Designing an antibody Fv against Tremblaya princeps ferredoxin

The target is ferredoxin from Tremblaya princeps: MAHIVTEGCINCKYTCCVSVCPTDCFREGPNFLAIDQSECVDCSMCARECPAGAVHPESAAPIGSCHFARINMELAMLWPAVRARRDRLRCADRWRSVRRKLHLLRI

The starting Fv, numbered sequentially along its heavy (H:) and light (L:) chains, is: VH: EVQLVESGGGLVQPGGSLRLSCAASGFTSSNGFMHWVRQAPGKGLEWVAYINLKRGKTYYADSVKGRFTISADTSKNTAYLQMNSLRAEDTAVYYCARSSPSPSIPKSEWLGPFYWGQGTLVTVSS VL: DIQMTQSPSSLSASVGDRVTITCRASQSVYNRLAWYQQKPGKAPKLLIYSASTLQSGVPSRFSGSRSGTDFTLTISSLQPEDFATYYCQQDGFHPLTFGQGTKVEIK

Structure prediction before any mutation:
């Protein structure tokens, strides 16, 4: 199993999780981070770092988030690696607690 | 056969420096994590640091951060621990340890130690 | 930091006894827990990883289980070579932390 990034990350991209990943398995899109599950060692170091609470082990992901396992897998094949923390998106704090953001995900 | 051999331990004065080495052999992959774990006399185990062998990424226990540096030379299958500003509480047997080599599994699901060396004693005393 | 609390600190048992050692994490570490055996003057030896997975070459009398933040190492029938100190360790969060150890002695 691996960790996945769920809906909470959309339009936030705090990137606090990136610096603690032992394998640098995060991949960066325009408004979301995805995990390359083939490189994830399924530790939990990234999960407590996300201010939006968006990173979870797949087995403990929030109800209704199961489709994010596939989303992470597909987007991680498209997006470049990110190995260092970056500035959050400008409106991250406004979007932090907003639900039902999947339609906003940018490829 | 998997083997880890530590060297470089000894007696050193407070404030001094010492460099430990860990020679690894028998691993089929250069990927994985190399750890240092210490055990003070009569005490339990304390994790010190690890390095991701593929990417060079490192993490340290707070008790040693800023004073100790873990490094690796993958061409020599050797990891190092540079210990500076040593204190009496750093006195311990220092073990190197390695995560699984994973030759039949493409990725290890376990970060922590699988294989351990026999340890090298570091004594910090006046 | 995640505290790993083992109980008991020591125990005395006879060959053939069923021995149970407990490790409690101060917060959830999911399944990111290992058990090690250490004999005097020797390096630790891995017994169990991922809470319940037996390492290759370890006798089947050893088993591990998880209930929430409580983890248990069980030796179903103690053998003379099992008298040692046992440690748990979590690798789910930085810093990696060990329990304080449980010494198993001959009665």
């Amino acid at each position: 199993m691996a960790h996945i990034v769920t809906e909470g990350c959309i339009n936030c991209k705090y990137t606090c999780c990136v610096s603690v990943c032992p394998t640098d398995c995060f991949r960066e899109g325009p408004n979301f981070l995805a995990i390359d599950q083939s490189e994830c060692v399924d530790c939990s170091m990234c999960a407590r770092e996300c201010p939006a609470g968006a990173v979870h082990p797949e087995s403990a992901a929030p109800i209704g988030s199961c489709h994010f396992a596939r989303i992470n897998m597909e987007l991680a094949m498209l997006w470049p690696a990110v190995r260092a923390r970056r500035d959050r998106l400008r409106c991250a704090d406004r979007w932090r607690s907003v639900r039902r953001k999947l339609h906003l995900l940018r490829i | 056969e998997v083997q880890l051999v530590e060297s470089g331990g000894g007696l050193v004065q407070p404030g001094g420096s010492l460099r430990l080495s860990c020679a690894a052999s028998g691993f089929t992959s250069s990927n994985g994590f190399m750890h240092w774990v210490r055990q003070a006399p009569g005490k339990g185990l304390e994790w010190v640091a690890y390095i991701n062998l593929k990417r060079g990424k490192t993490y340290y226990a707070d008790s040693v951060k800023g004073r100790f540096t873990i490094s690796a030379d993958t061409s020599k299958n050797t990891a190092y621990l540079q210990m500076n500003s040593l204190r009496a509480e750093d006195t311990a047997v220092y073990y190197c340890a390695r995560s699984s080599p994973s030759p039949s599994i493409p990725k290890s699901e376990w970060l922590g130690p699988f294989y351990w060396g026999q340890g090298t004693l570091v004594t910090v005393s006046s | 930091d995640i505290q790993m609390t083992q109980s008991p600190s020591s125990l005395s048992a006879s060959v053939g006894d069923r021995v149970t050692i407990t490790c409690r994490a101060s917060q959830s570490v999911y399944n990111r827990l290992a058990w090690y055996q250490q004999k005097p003057g020797k390096a630790p030896k891995l017994l169990i990883y991922s809470a319940s997975t037996l390492q290759s070459g370890v006798p089947s009398r050893f088993s591990g289980s998880r209930s929430g933040t409580d983890f248990t190492l069980t030796i179903s029938s103690l053998q003379p070579e099992d008298f040692a100190t046992y440690y748990c360790q979590q690798d789910g969060f930085h810093p990696l932390t060990f329990g304080q150890g449980t010494k198993v002695e001959i009665k």

Every binding outcome and structure here comes from prediction, not measurement.

What does H:K107F/H:L111I/L:F93H do to the starting design, our first baseline? H:Lys107 lies against target Ser38, Glu39 and Cys40, hydrogen-bonding to the Cys40 backbone. H:Leu111 grazes Pro22 and Met45, and L:Phe93 rests on Ser44 and Arg48. The result is a large predicted loss, with no reliable binding mode. Phenylalanine cannot supply lysine's side-chain hydrogen bond, but any of the substitutions could be responsible.

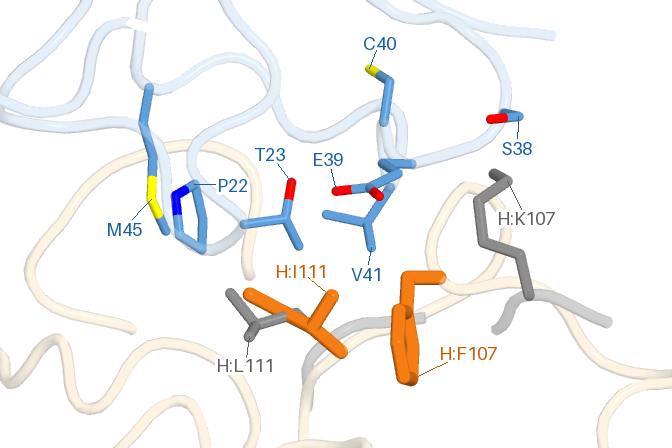
H:K107F/H:L111I overlaid on the earlier pose near Pro22, Glu39 and Cys40, with old side chains gray, new ones orange and target residues blue. Here and below, any dashes link polar atoms that lie close in one sampled model; the text counts only contacts that most of the models share.

How does L:H94W fare in CDR-L3, where histidine leans on target Met45? Predicted affinity is about unchanged, so the baseline stays. Tryptophan keeps Met45, adds packing against Val20 and hydrogen-bonds to its backbone. Meanwhile H:Tyr59 loses its bonds to the Ser19 and Val20 backbones, which may cancel the benefit.

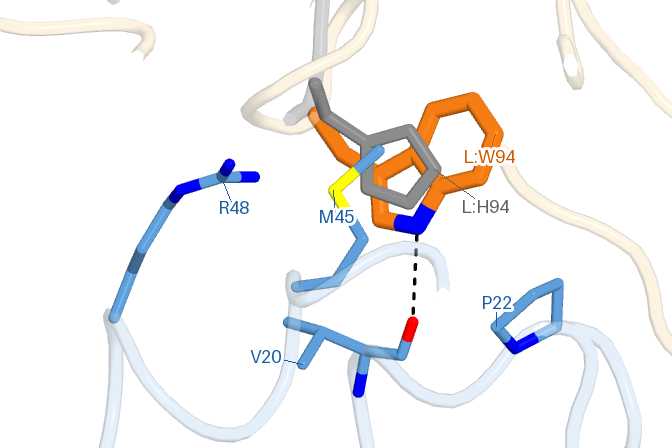
L:H94W with target Val20, Pro22, Met45 and Arg48.

What happens with H:Y50N/H:R55A in CDR-H2? H:Tyr50 sits against target Pro22. H:Arg55 contacts Thr23 and Asp24, bonds to the Thr23 backbone and forms a salt bridge with Glu39, though it lies near the like charges of Arg27 and Arg83. The pair is computed to be unfavorable and is dropped. Asparagine makes no lasting contact, and alanine only brushes Pro22 and Asp24. Losing the ring, the salt bridge or both plausibly explains the cost.

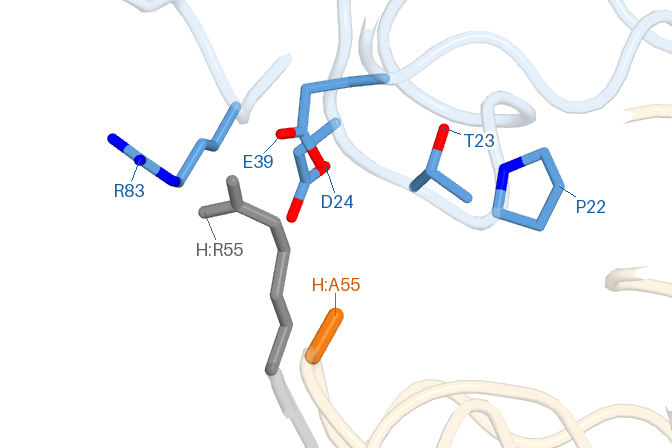
H:R55A with target Thr23, Asp24 and Glu39.

Can leucine stand in for the CDR-H1 phenylalanine that rests on target Pro22, as in H:F33L? Predicted affinity falls sharply, and the complex cannot be modelled with confidence. Leucine is also hydrophobic, so the loss suggests that the ring's flat shape matters here.

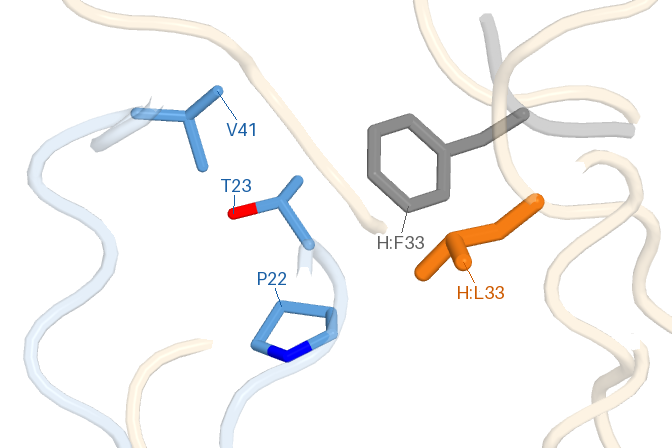
H:F33L with target Pro22, Thr23 and Val41.

What follows from H:Y50W/L:R32N/L:F93Q? H:Tyr50 touches target Pro22, and L:Phe93 touches Ser44 and Arg48. L:Arg32 lies along Asp42 and Cys43, bonding to the backbones of Val41 and Asp42. This round brings a large predicted loss and an uncertain pose. Tryptophan may crowd the proline, asparagine may fall short of the backbone, or glutamine may pack poorly. The effects cannot be separated.

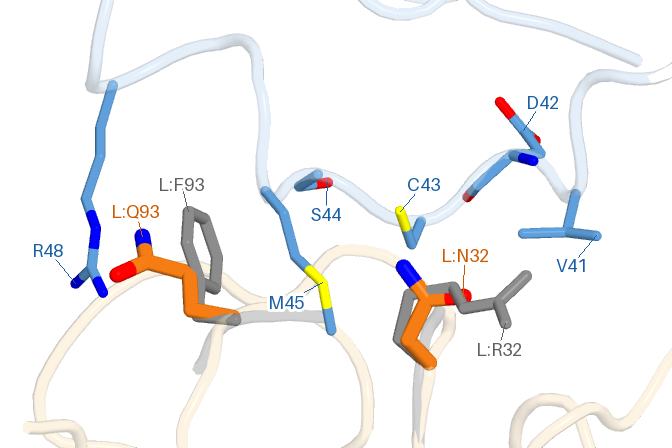
L:R32N/L:F93Q overlaid on the earlier pose near target Val41, Asp42, Ser44 and Arg48.

How does H:F33V compare, putting valine in place of the ring against target Pro22? It is computed to be strongly unfavorable, with no dependable pose. Like leucine, valine is branched and lacks a flat face, which strengthens the inference that hydrophobicity alone is not enough.

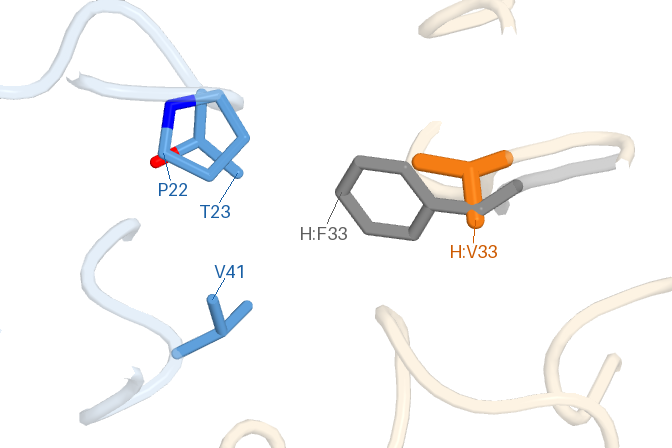
H:F33V with target Pro22, Thr23 and Val41.

What is the effect of L:Y30E/L:G92R/L:H94W? L:Tyr30 contacts target Ser44 and Pro57, L:Gly92 makes backbone-to-backbone hydrogen bonds with Ser44 and Met45, and L:His94 touches Met45. Predicted affinity rises, and this becomes the baseline. Glutamate only skims Ser44. Arginine lies against Ser44 and bonds to its backbone despite nearby Arg48, while tryptophan again engages Val20 and Met45. Since L:H94W alone was neutral, the gain probably needs at least one of the other substitutions.

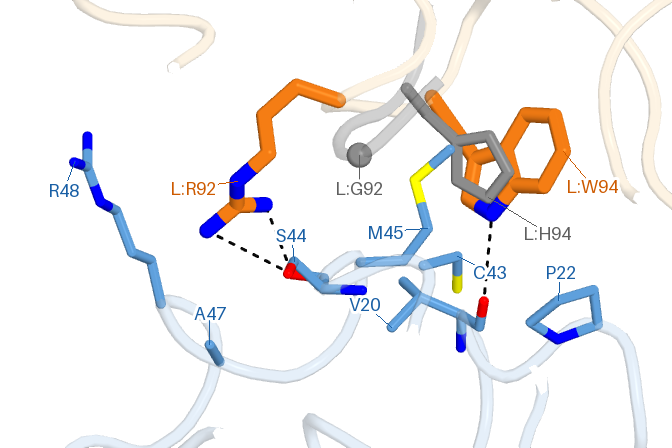
L:G92R/L:H94W with target Val20, Ser44, Met45 and Arg48.

Where does H:G112Q/L:R92Y/L:W94V lead? H:Gly112 has no stable target contact, L:Arg92 holds target Ser44, and L:Trp94 spans Val20 and Met45. A large predicted loss follows, leaving the binding mode unresolved. Valine lacks tryptophan's breadth and side-chain donor, tyrosine removes a charge, and replacing glycine may strain CDR-H3. Each could contribute.

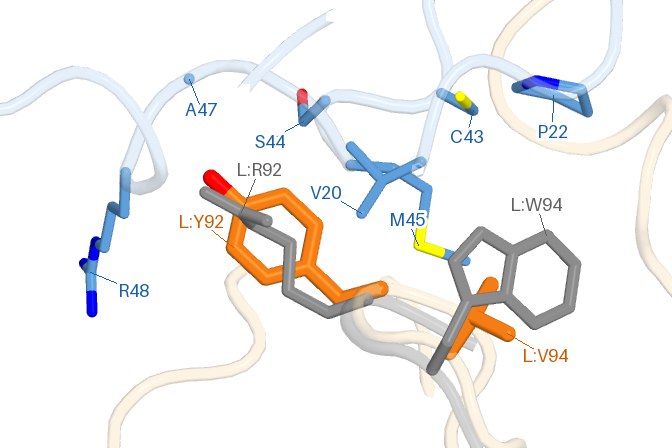
L:R92Y/L:W94V overlaid on the earlier pose near target Val20, Ser44 and Met45.

What comes of H:S99G/H:K107P/L:W94Y? H:Ser99 makes no regular target contact, H:Lys107 bonds to the target's Cys40 backbone and touches Val41, and L:Trp94 covers Val20 and Met45. Predicted affinity falls steeply, and no trustworthy pose emerges. Proline removes a donor and constrains the loop, while tyrosine places its donor differently from tryptophan, but neither explanation is tested alone.

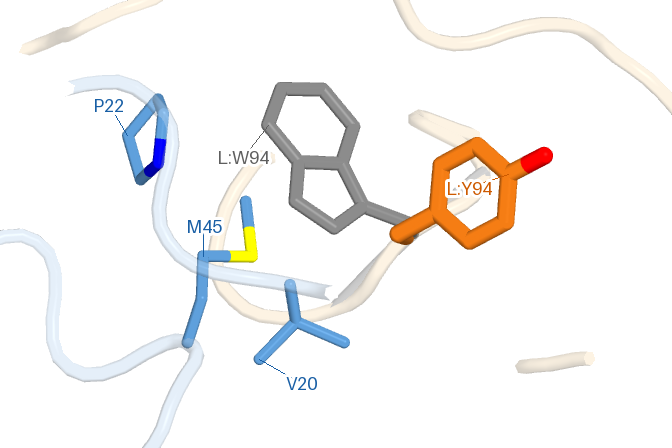
L:W94Y overlaid on the earlier pose near target Val20, Pro22 and Met45.

How does the baseline respond to H:Y50G/H:K57R/L:R32K? H:Tyr50 meets target Pro22, and L:Arg32 now meets Cys43. H:Lys57 bonds to the Val18 and Cys21 backbones, touches Pro22 and forms a salt bridge with Asp24. The combination is computed to be highly unfavorable, and its placement is uncertain. Both lysine-arginine exchanges preserve charge, so removing the whole tyrosine side chain is a reasonable but unproven suspect.

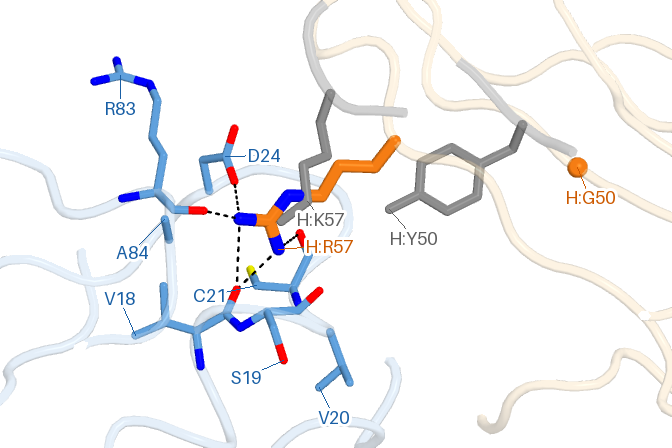
H:K57R/H:Y50G with target Val18, Cys21, Asp24 and Arg83.

What about H:F33H, which replaces the phenylalanine on target Pro22 with histidine? It yields a predicted gain and is carried forward. Histidine itself only brushes Thr23, so its own contacts do not explain the result. Nearby, H:Asn52 gains packing on Pro22, H:Arg55 on Thr23, and H:Tyr59 regains its Ser19 backbone bond. A smaller flat ring may let these neighbors settle while preserving support that leucine and valine cannot give.

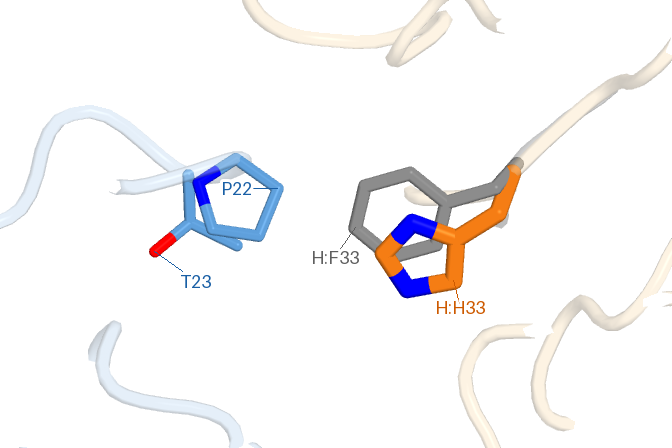
H:F33H with target Pro22 and Thr23.

What does L:R92Y do by itself? The arginine rests on target Ser44 and, in this baseline, bonds to the backbones of Ser44 and Ala47, close to Arg48. The predicted loss is large. Tyrosine still touches Ser44 but makes neither bond, and L:Arg32 loses a bond to the Cys43 backbone. Hydrogen bonding here appears to outweigh any repulsion from Arg48, and this substitution may also explain part of the loss in round eight.

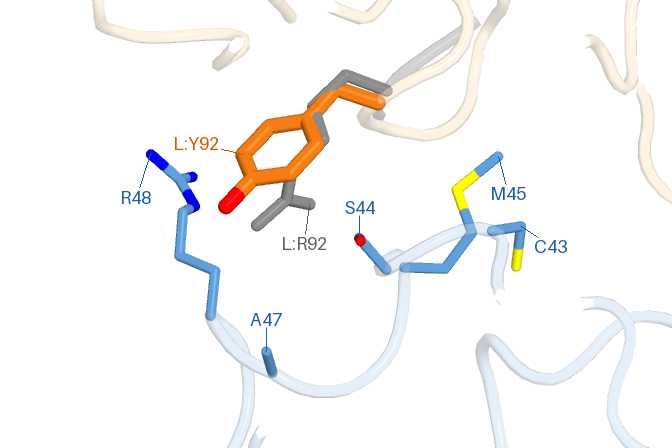
L:R92Y with target Ser44, Ala47 and Arg48.

How does the pairing H:K57R/H:S99G turn out? H:Lys57 engages target Val18, Cys21, Pro22 and Asp24, while H:Ser99 has no persistent contact. Predicted affinity rises, making this the baseline. Arginine retains the backbone bonds and the Asp24 salt bridge and adds a bond to the Arg83 backbone, as suits its broader set of donors. Glycine makes no steady contact but may let CDR-H3 adjust, since H:Glu109 gains a backbone bond with Val41 as H:Lys107 loses its Cys40 bond. Neither substitution can take sole credit. Both appeared in earlier losing rounds, so a poor combination need not condemn each member.

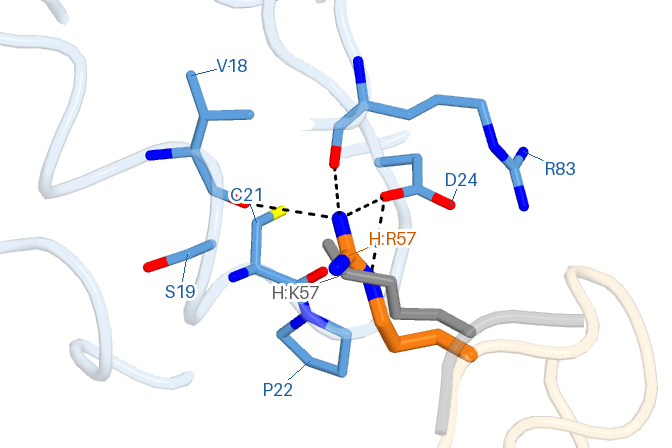
H:K57R with target Val18, Cys21, Asp24 and Arg83.

What results from H:Y50F/H:R57Y/H:Y59F? H:Tyr50 contacts target Pro22, H:Arg57 holds Asp24 and the Val18, Cys21 and Arg83 backbones, and H:Tyr59 lies against Ser19 and Val20, bonding to both backbones. The set is computed to be very unfavorable, with no credible pose. It strips away a positive charge and the original tyrosines' hydroxyls, suggesting that aromatic packing cannot replace this polar network.

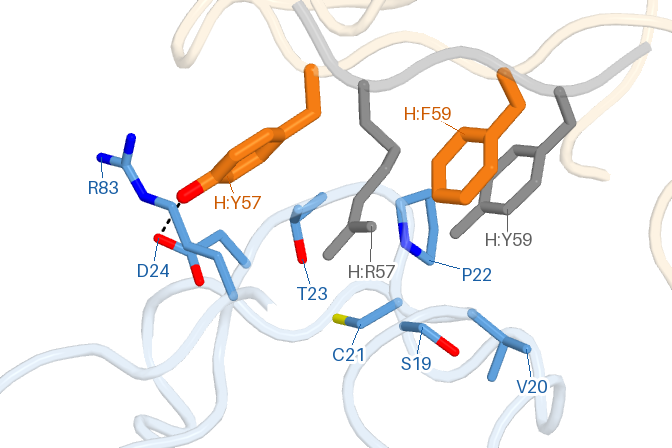
H:R57Y/H:Y59F with target Ser19, Val20, Cys21 and Asp24.

What is the outcome of H:R55L/L:D91R? H:Arg55 pairs with target Glu39 and bonds to Thr23 and Arg83, whereas L:Asp91 only grazes Cys43 and Met45. Predicted affinity falls, and the baseline stands. Leucine packs against Thr23 and Asp24 without those polar links, and H:Lys54 also loses its Glu39 salt bridge. L:Arg91 remains a marginal contact. The lost charge pairing is a likely cause, echoing round three, though the charge reversal at L:91 may contribute.

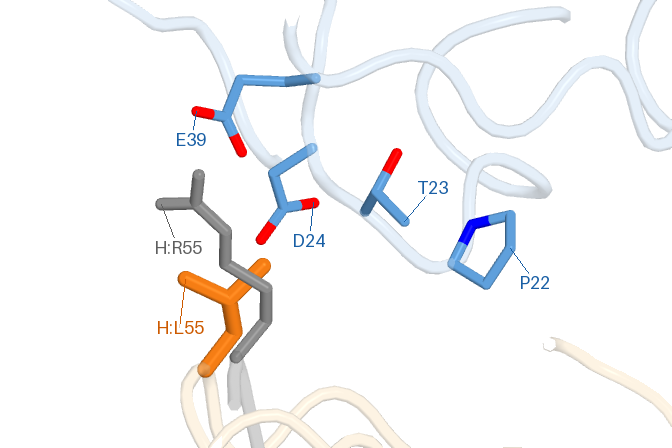
H:R55L with target Thr23, Asp24 and Glu39.

The best design comes from round thirteen and carries H:F33H/H:K57R/H:S99G and L:Y30E/L:G92R/L:H94W. It shows a large predicted gain over the start, with a confidently modelled interface: VH: EVQLVESGGGLVQPGGSLRLSCAASGFTSSNGHMHWVRQAPGKGLEWVAYINLKRGRTYYADSVKGRFTISADTSKNTAYLQMNSLRAEDTAVYYCARGSPSPSIPKSEWLGPFYWGQGTLVTVSS VL: DIQMTQSPSSLSASVGDRVTITCRASQSVENRLAWYQQKPGKAPKLLIYSASTLQSGVPSRFSGSRSGTDFTLTISSLQPEDFATYYCQQDRFWPLTFGQGTKVEIK

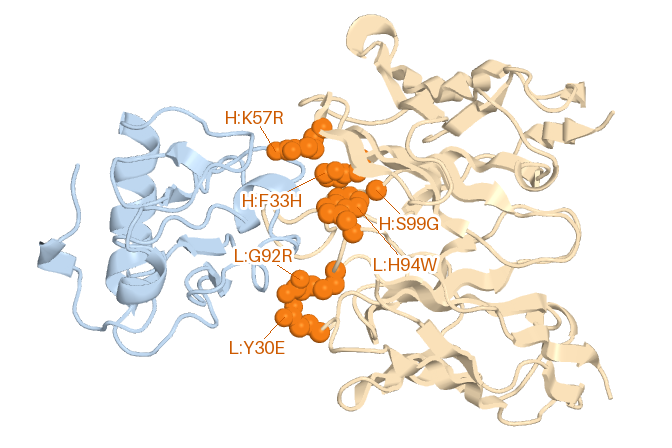
The final complex, with the target pale blue, the binder pale orange and side chains that differ from the start as orange spheres.

What does this target want from a binder? The predictions favor positive side chains facing its acidic residues, with H:Arg57 at Asp24 and H:Lys54 and H:Arg55 at Glu39. They also favor donors for its exposed backbone: H:Arg57 at Val18 and Cys21, H:Tyr59 at Ser19 and Val20, and especially L:Arg92 at Ser44. Around Pro22, they favor keeping H:Tyr50 and a flat ring at H:33, where histidine does best. L:Trp94 covers Val20 and Met45, although it brings no predicted gain alone.

The clearest things to avoid are leucine or valine at H:33 and tyrosine at L:92. Replacing H:Tyr50, H:Arg55, H:Lys107, L:Arg32 or L:Phe93 also accompanies predicted losses, but only in combinations, so those cautions are less certain.